A surface crowded with lysine and arginine is an awkward thing to bind. Their long, positively charged side chains are flexible and well hydrated, so a binder must compensate for any water it displaces while also fitting the aromatic and aliphatic groups between them. Such is the site on this target, a bacterial DM2 domain-containing protein, and the binder is an antibody Fv. All structures and changes in binding described here come from computation, not from measurement.

Target sequence: MKRKPNPAFMKPMTPSAALAAVVGAKPIPRTEVTKKIWAYIKKNDLQDSKNRRNINADDKLKPVFGGKKQVSMFEMTKLVNNHLS

Starting Fv: VH: QVQLVQSGAEVKKPGSSVKVSCKASGGTFIKYPISWVRQAPGQGLEYLGEVNPRSGKANYNKKFKGRVTITADKSTSTAYMELSSLRSEDTAVYYCARPSDDDYGIGGALAYWGQGTMVTVSS VL: DVVMTQSPLSLPVTLGQPASISCRSSQSVVDALGVYGLNWFQQRPGQSPRRLIYKASDRDSGVPDRFSGSGSGTDFTLKISRVEAEDVGVYYCMQGLELPVTFGQGTKLEIK

HC and LC mark residues of the binder's heavy and light chains, numbered sequentially along each chain. Every design is made from, and compared with, the template, which is the best design so far.

Q: Is the target predicted to be bound less tightly after LC Leu33→Asp?

A: Yes, less tightly. In CDR-L1, the leucine rests against the target's helical residues Thr77, Val80 and Asn81. The aspartate design yields no reliable pose, so its contacts are unknown, but a carboxylate is probably costly to bury where a hydrocarbon fits. The starting Fv remains the template.

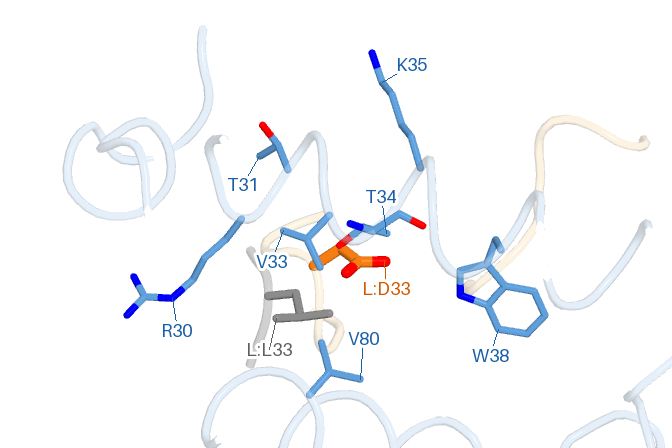
LC Leu33→Asp is overlaid on the template's pose near target Arg30, Thr34 and Val80, with the old side chain gray, the new one orange and target residues blue. Each close-up shows one of several predicted models, with close polar atoms joined by dashes; the description keeps to bonds found in a majority of the models.

Q: Hypothetically, would LC Tyr36→Gly make this Fv worse or better at binding the target?

A: Neither, by prediction. This CDR-L1 tyrosine only grazes target Asn6, and glycine makes no lasting contact. HC Lys57 also loses its contact with target Lys50. The ring seems to add little to the interface, and the template is unchanged.

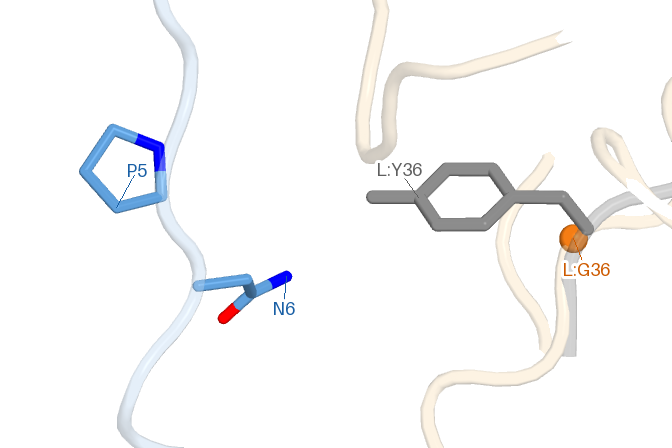
LC Tyr36→Gly is shown with target Pro5 and Asn6.

Q: Would swapping the template for the LC Ala32→Phe design improve predicted binding?

A: No, it is a setback. The CDR-L1 alanine lies against target Thr77 and Lys78, and with phenylalanine the Fv cannot be placed with confidence. A space that suits a methyl group may be too tight for an aromatic ring. Alanine stays.

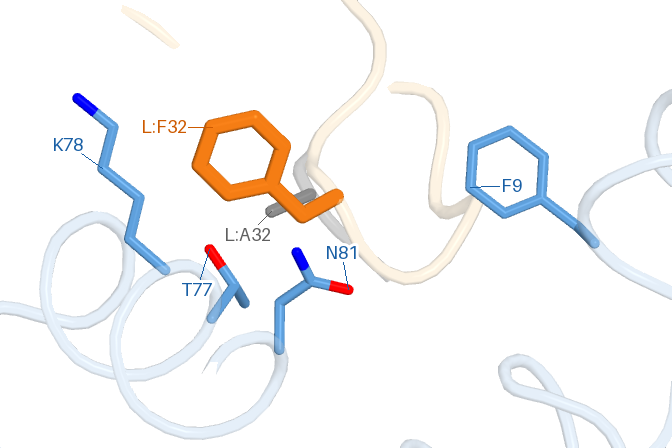
LC Ala32→Phe is shown with target Phe9, Thr77, Lys78 and Asn81.

Q: In what direction, if any, would HC Lys31→Trp with HC Asn52→Ser move computed binding?

A: Downward. HC Lys31, in CDR-H1, has a backbone hydrogen bond with target Arg52. HC Asn52, in CDR-H2, leans on that arginine and hydrogen-bonds to the backbone of target Ser49. No dependable pose emerges after the mutations. Serine may fall short of its partner, or tryptophan may crowd the site, but their effects cannot be separated. Neither is kept.

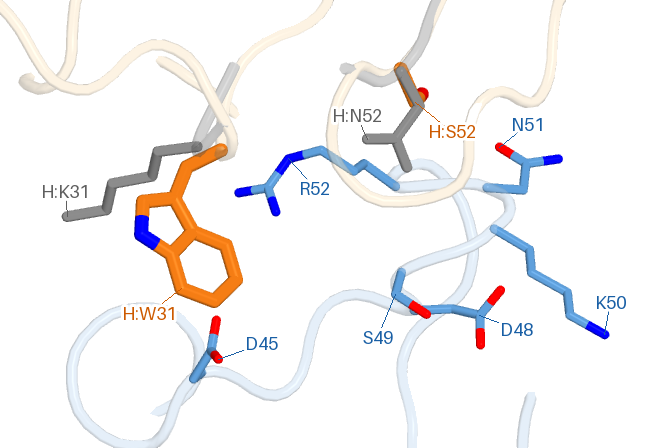
HC Lys31→Trp and HC Asn52→Ser are overlaid on the template's pose near target Asp45, Ser49 and Arg52.

Q: Should we expect the target to be held less tightly after HC Lys57→Ser?

A: No, the prediction is for tighter binding. The CDR-H2 lysine lies against target Lys50. Serine keeps that contact and adds a hydrogen bond to the same residue's backbone. The new bond may help, as may removing a positive charge from beside another. This design becomes the template.

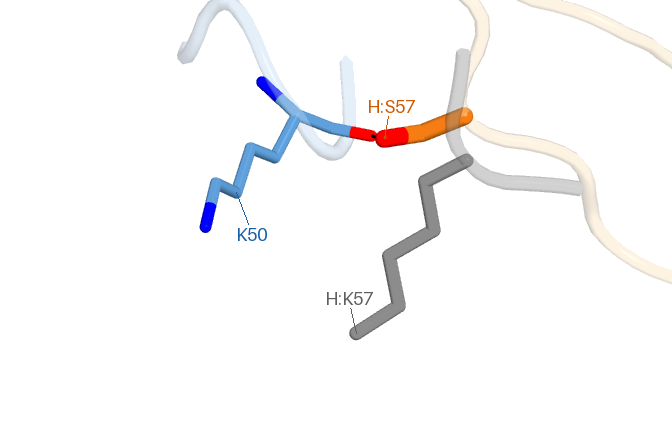
HC Lys57→Ser is shown with target Lys50.

Q: Would HC Arg54→Lys with LC Leu33→Val make a worse or a better binder?

A: A worse one, as modelled. HC Arg54, in CDR-H2, forms a salt bridge with target Asp45, while LC Leu33 touches target Arg30, Thr77, Val80 and Asn81. The new design has no trustworthy pose. Both mutations look conservative, yet lysine lacks arginine's broad hydrogen-bonding group and valine lacks leucine's reach. Either could be responsible, and both are dropped.

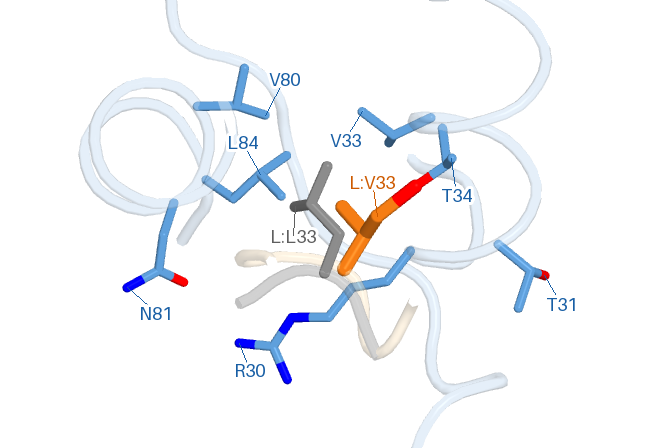
LC Leu33→Val is shown with target residues including Arg30, Thr34, Val80 and Asn81.

Q: Would replacing the template with the HC Ile106→Pro, HC Gly108→Glu design improve binding?

A: Yes, a large improvement is predicted. Both positions are in CDR-H3. The isoleucine touches target Trp38, whereas proline settles against target Met73. The glycine only brushes target Arg53, whereas glutamate forms a salt bridge with target Arg52. Nearby, HC Asp103 gains a backbone hydrogen bond with target Lys42, and HC Tyr104 gains contact with target Lys35.

Proline may stiffen the loop in a useful shape while glutamate complements the positive surface, although neither can be credited alone. Both join HC Ser57 in the template.

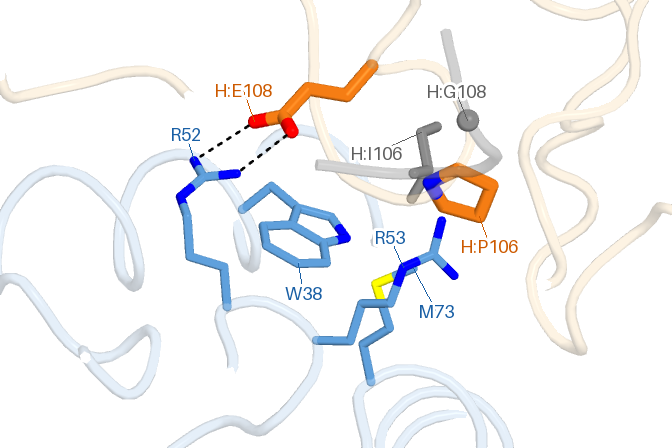
HC Ile106→Pro and HC Gly108→Glu are shown with target Trp38, Arg52, Arg53 and Met73.

Q: Which way, if at all, would LC Asp31→Thr shift predicted binding?

A: Downward. The CDR-L1 aspartate touches target Thr77, and threonine reaches target Phe74 as well. HC Tyr104 gains contact with target Thr34 and HC Pro106 with target Trp38, while LC Leu33 loses target Thr34. The added packing may not repay the loss of a negative charge near so basic a protein. Aspartate is retained.

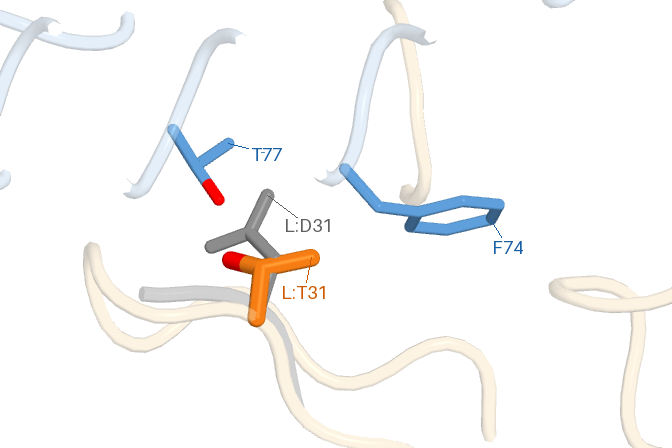
LC Asp31→Thr is shown with target Phe74 and Thr77.

Q: Will the target be bound less tightly after LC Arg59→Glu?

A: No, computed binding is about equally tight. The CDR-L2 arginine has no persistent target contact in this template, and glutamate only skims target Arg3. Reversing a charge probably matters little at such an exposed edge. The template stands.

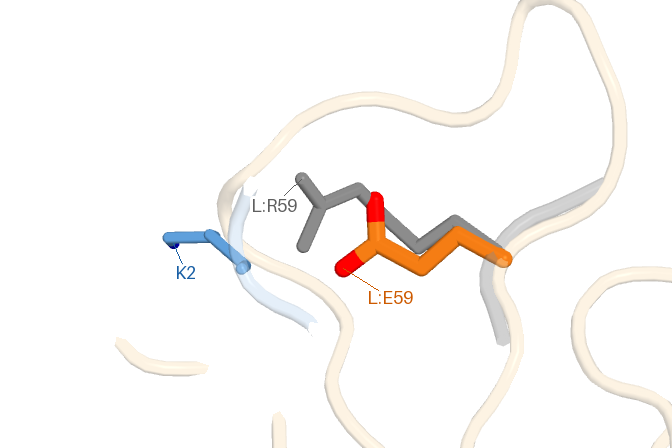
LC Arg59→Glu is shown with target Lys2.

Q: Hypothetically, would HC Tyr104→Asp make binding worse or better?

A: Worse, by prediction. The CDR-H3 tyrosine lies against target Lys35 and Trp38, and aspartate keeps only the tryptophan. HC Pro106 also loses target Met73. There are gains elsewhere: a backbone hydrogen bond between HC Lys31 and target Arg52, a salt bridge between HC Glu50 and target Arg53, and contact between LC Asp31 and target Phe74. These apparently cannot replace the ring's broad packing surface, so tyrosine stays.

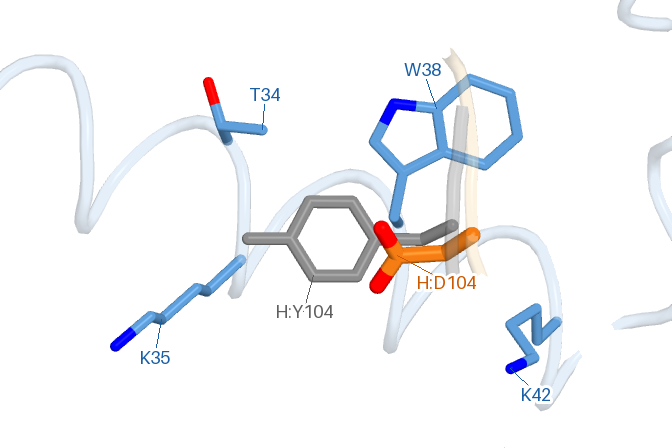
HC Tyr104→Asp is shown with target Thr34, Lys35, Trp38 and Lys42.

Q: Would trading the template for the HC Gly107→Val design improve its hold on the target?

A: No, a large setback is predicted. Neither residue makes steady contact with the target from this CDR-H3 position. HC Asn52 loses its packing with target Arg52, and HC Asp101 its backbone hydrogen bond with target Lys42. Meanwhile HC Tyr104 reaches target Thr34, and HC Glu108 gains a salt bridge with target Arg53. These mixed changes do not explain so large a drop. Glycine may allow a backbone bend that branched valine resists, and it is retained.

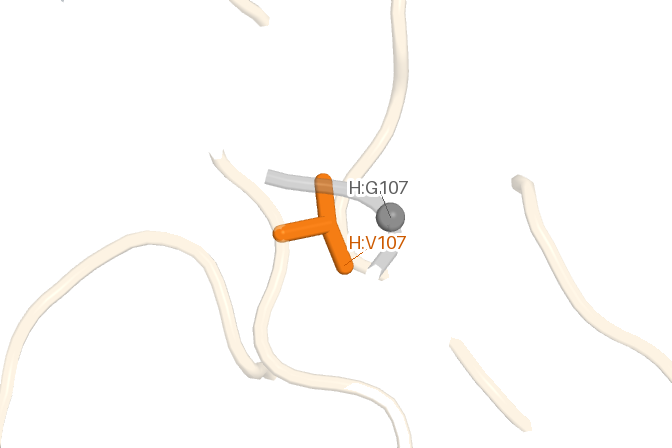
HC Gly107→Val is shown with no target residue near enough to draw.

Q: In what direction, if any, would HC Glu108→Gln with LC Gly34→Met move modelled binding?

A: Sharply downward. Glutamate's salt bridge with target Arg52 disappears, and glutamine merely grazes target Lys42. In CDR-L1, the glycine brushes target Phe9, while methionine finds no stable partner. The Fv also adopts a different pose. Losing the charge is a plausible cause, but replacing a loop glycine could contribute too. Neither mutation goes forward.

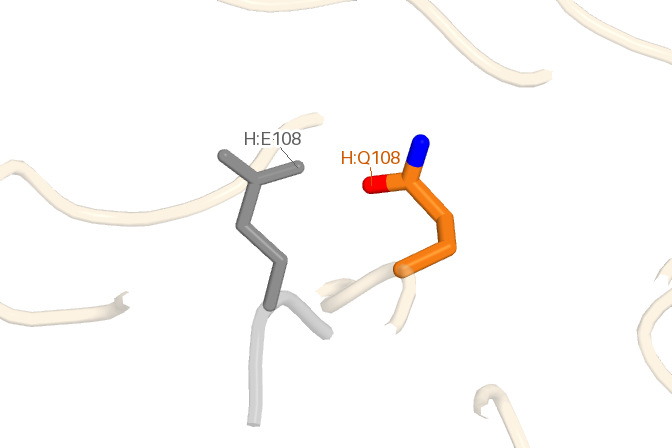
HC Glu108→Gln is shown with the old binder overlaid on the new pose and no target residue near enough to draw.

Q: Is the target expected to be bound less tightly after HC Tyr104→Glu?

A: Yes, less tightly. Like aspartate, glutamate keeps the tyrosine's contact with target Trp38 but not with target Lys35, and here LC Leu33 loses target Thr34. Acids of both lengths fall short, which suggests that ring packing matters more at this position than charge, despite the target's nearby lysines. The template keeps tyrosine.

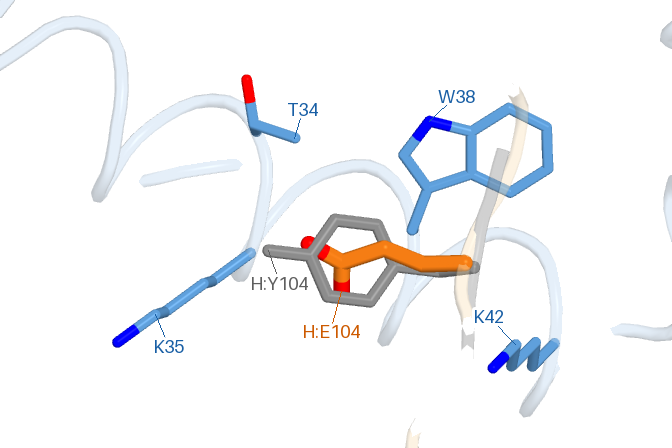
HC Tyr104→Glu is shown with target Thr34, Lys35, Trp38 and Lys42.

Q: Would LC Leu97→Phe leave the Fv worse or better at binding?

A: Better, as computed. In CDR-L3, both residues have a backbone hydrogen bond with target Arg53 and lie against target Phe74, which HC Pro106 now touches too. The larger, flat side chain may fit the target's ring more snugly. Phenylalanine enters the template.

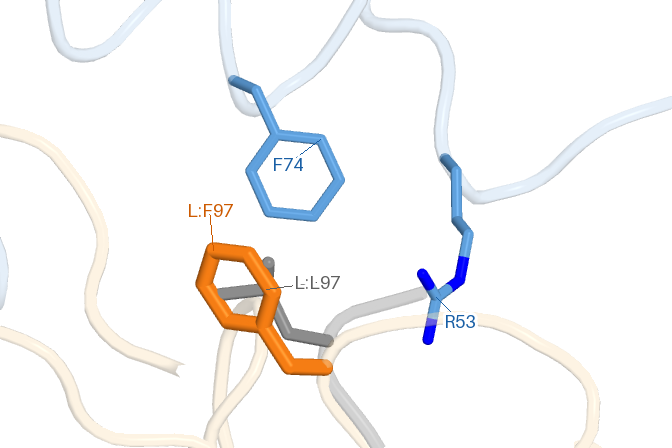
LC Leu97→Phe is shown with target Arg53 and Phe74.

Q: Would swapping the template for the HC Ser57→Thr, LC Asp31→Asn design improve predicted binding?

A: No, it is a setback. HC Ser57 touches target Lys50, now without its earlier hydrogen bond, and threonine does likewise. Asparagine keeps the aspartate's contact with target Thr77 and adds target Phe74. The pose shifts, with new salt bridges from HC Glu50 to target Arg52 and from HC Glu108 to target Arg53. HC Pro106 trades target Phe74 for Trp38, and HC Asp101 loses its backbone hydrogen bond with target Lys42.

The result fits a preference for negative charge at LC position 31, though the heavy-chain mutation may share the blame. Both are set aside.

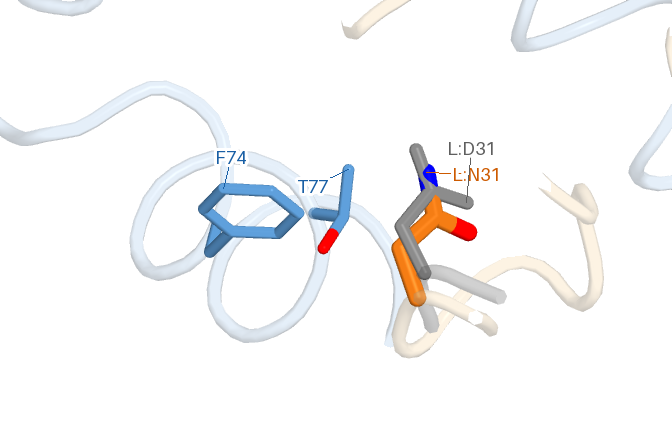
LC Asp31→Asn is shown with target Phe74 and Thr77.

Q: Which way, if any, would LC Gly96→Arg with LC Phe97→Tyr move binding?

A: Predicted binding stays about where it is. Both CDR-L3 positions keep their backbone hydrogen bonds with target Arg53, and tyrosine meets target Phe74 as phenylalanine does. The new arginine puts a like charge near target Arg53, while HC Lys31 gains a backbone hydrogen bond with target Arg52. These effects may be small or may cancel. The template is unchanged.

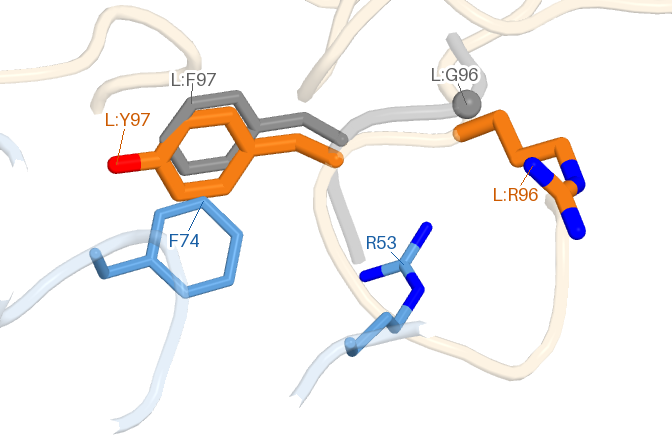
LC Gly96→Arg and LC Phe97→Tyr are shown with target Arg53 and Phe74.

Q: Will the target be held less tightly after LC Val35→Asn?

A: Yes, weaker binding is predicted. The CDR-L1 valine rests on target Thr34, and asparagine keeps that contact and adds a hydrogen bond. HC Tyr104 also reaches that threonine, but LC Leu33 loses it, and HC Pro106 loses target Phe74. The new bond may not cover the cost of dehydrating an amide and disturbing nearby packing. Valine stays.

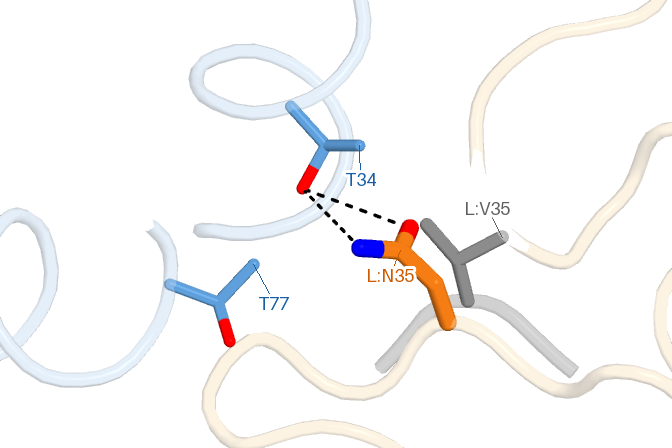
LC Val35→Asn is shown with target Thr34 and Thr77.

The best design overall carries HC Lys57→Ser, HC Ile106→Pro, HC Gly108→Glu and LC Leu97→Phe. It is predicted to bind far better than the starting Fv, and its interface is modelled with confidence.

Final Fv: VH: QVQLVQSGAEVKKPGSSVKVSCKASGGTFIKYPISWVRQAPGQGLEYLGEVNPRSGSANYNKKFKGRVTITADKSTSTAYMELSSLRSEDTAVYYCARPSDDDYGPGEALAYWGQGTMVTVSS VL: DVVMTQSPLSLPVTLGQPASISCRSSQSVVDALGVYGLNWFQQRPGQSPRRLIYKASDRDSGVPDRFSGSGSGTDFTLKISRVEAEDVGVYYCMQGFELPVTFGQGTKLEIK

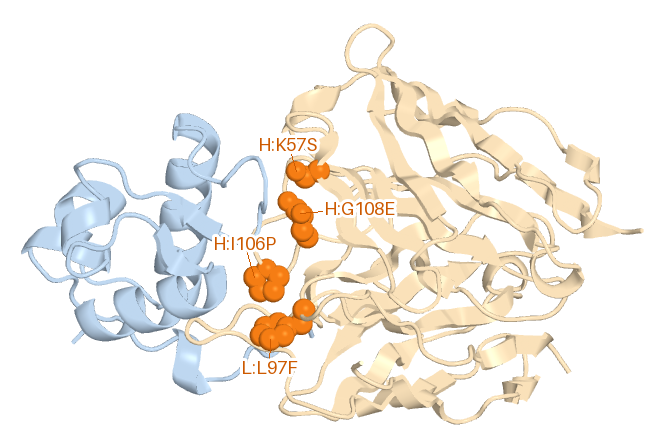
The final complex is shown with the target pale blue, the binder pale orange and the side chains that differ from the start as orange spheres.

Against the target's helices, the predictions favor close, largely nonpolar packing. They prefer an aromatic ring at HC 104 for target Lys35 and Trp38, and another at LC 97 for target Phe74. In CDR-L1 they prefer a small alanine at LC 32, a full-length leucine at LC 33 and a nonpolar valine at LC 35. In CDR-H3 they favor keeping HC Gly107 between the jointly introduced HC Pro106, which lies on target Met73 and Phe74, and HC Glu108, which pairs with target Arg52.

Among the polar positions, the predictions favor a small serine at HC 57 beside target Lys50 and an acid at LC 31. They also support keeping HC Asn52 for the backbone of target Ser49 and HC Arg54 for target Asp45, although that evidence comes from paired mutations. They disfavor bulk at LC 32, valine at HC 107, and acids in place of HC Tyr104 or LC Leu33. Even on this positive surface, negative charge appears useful only where it is well placed and leaves the packing intact.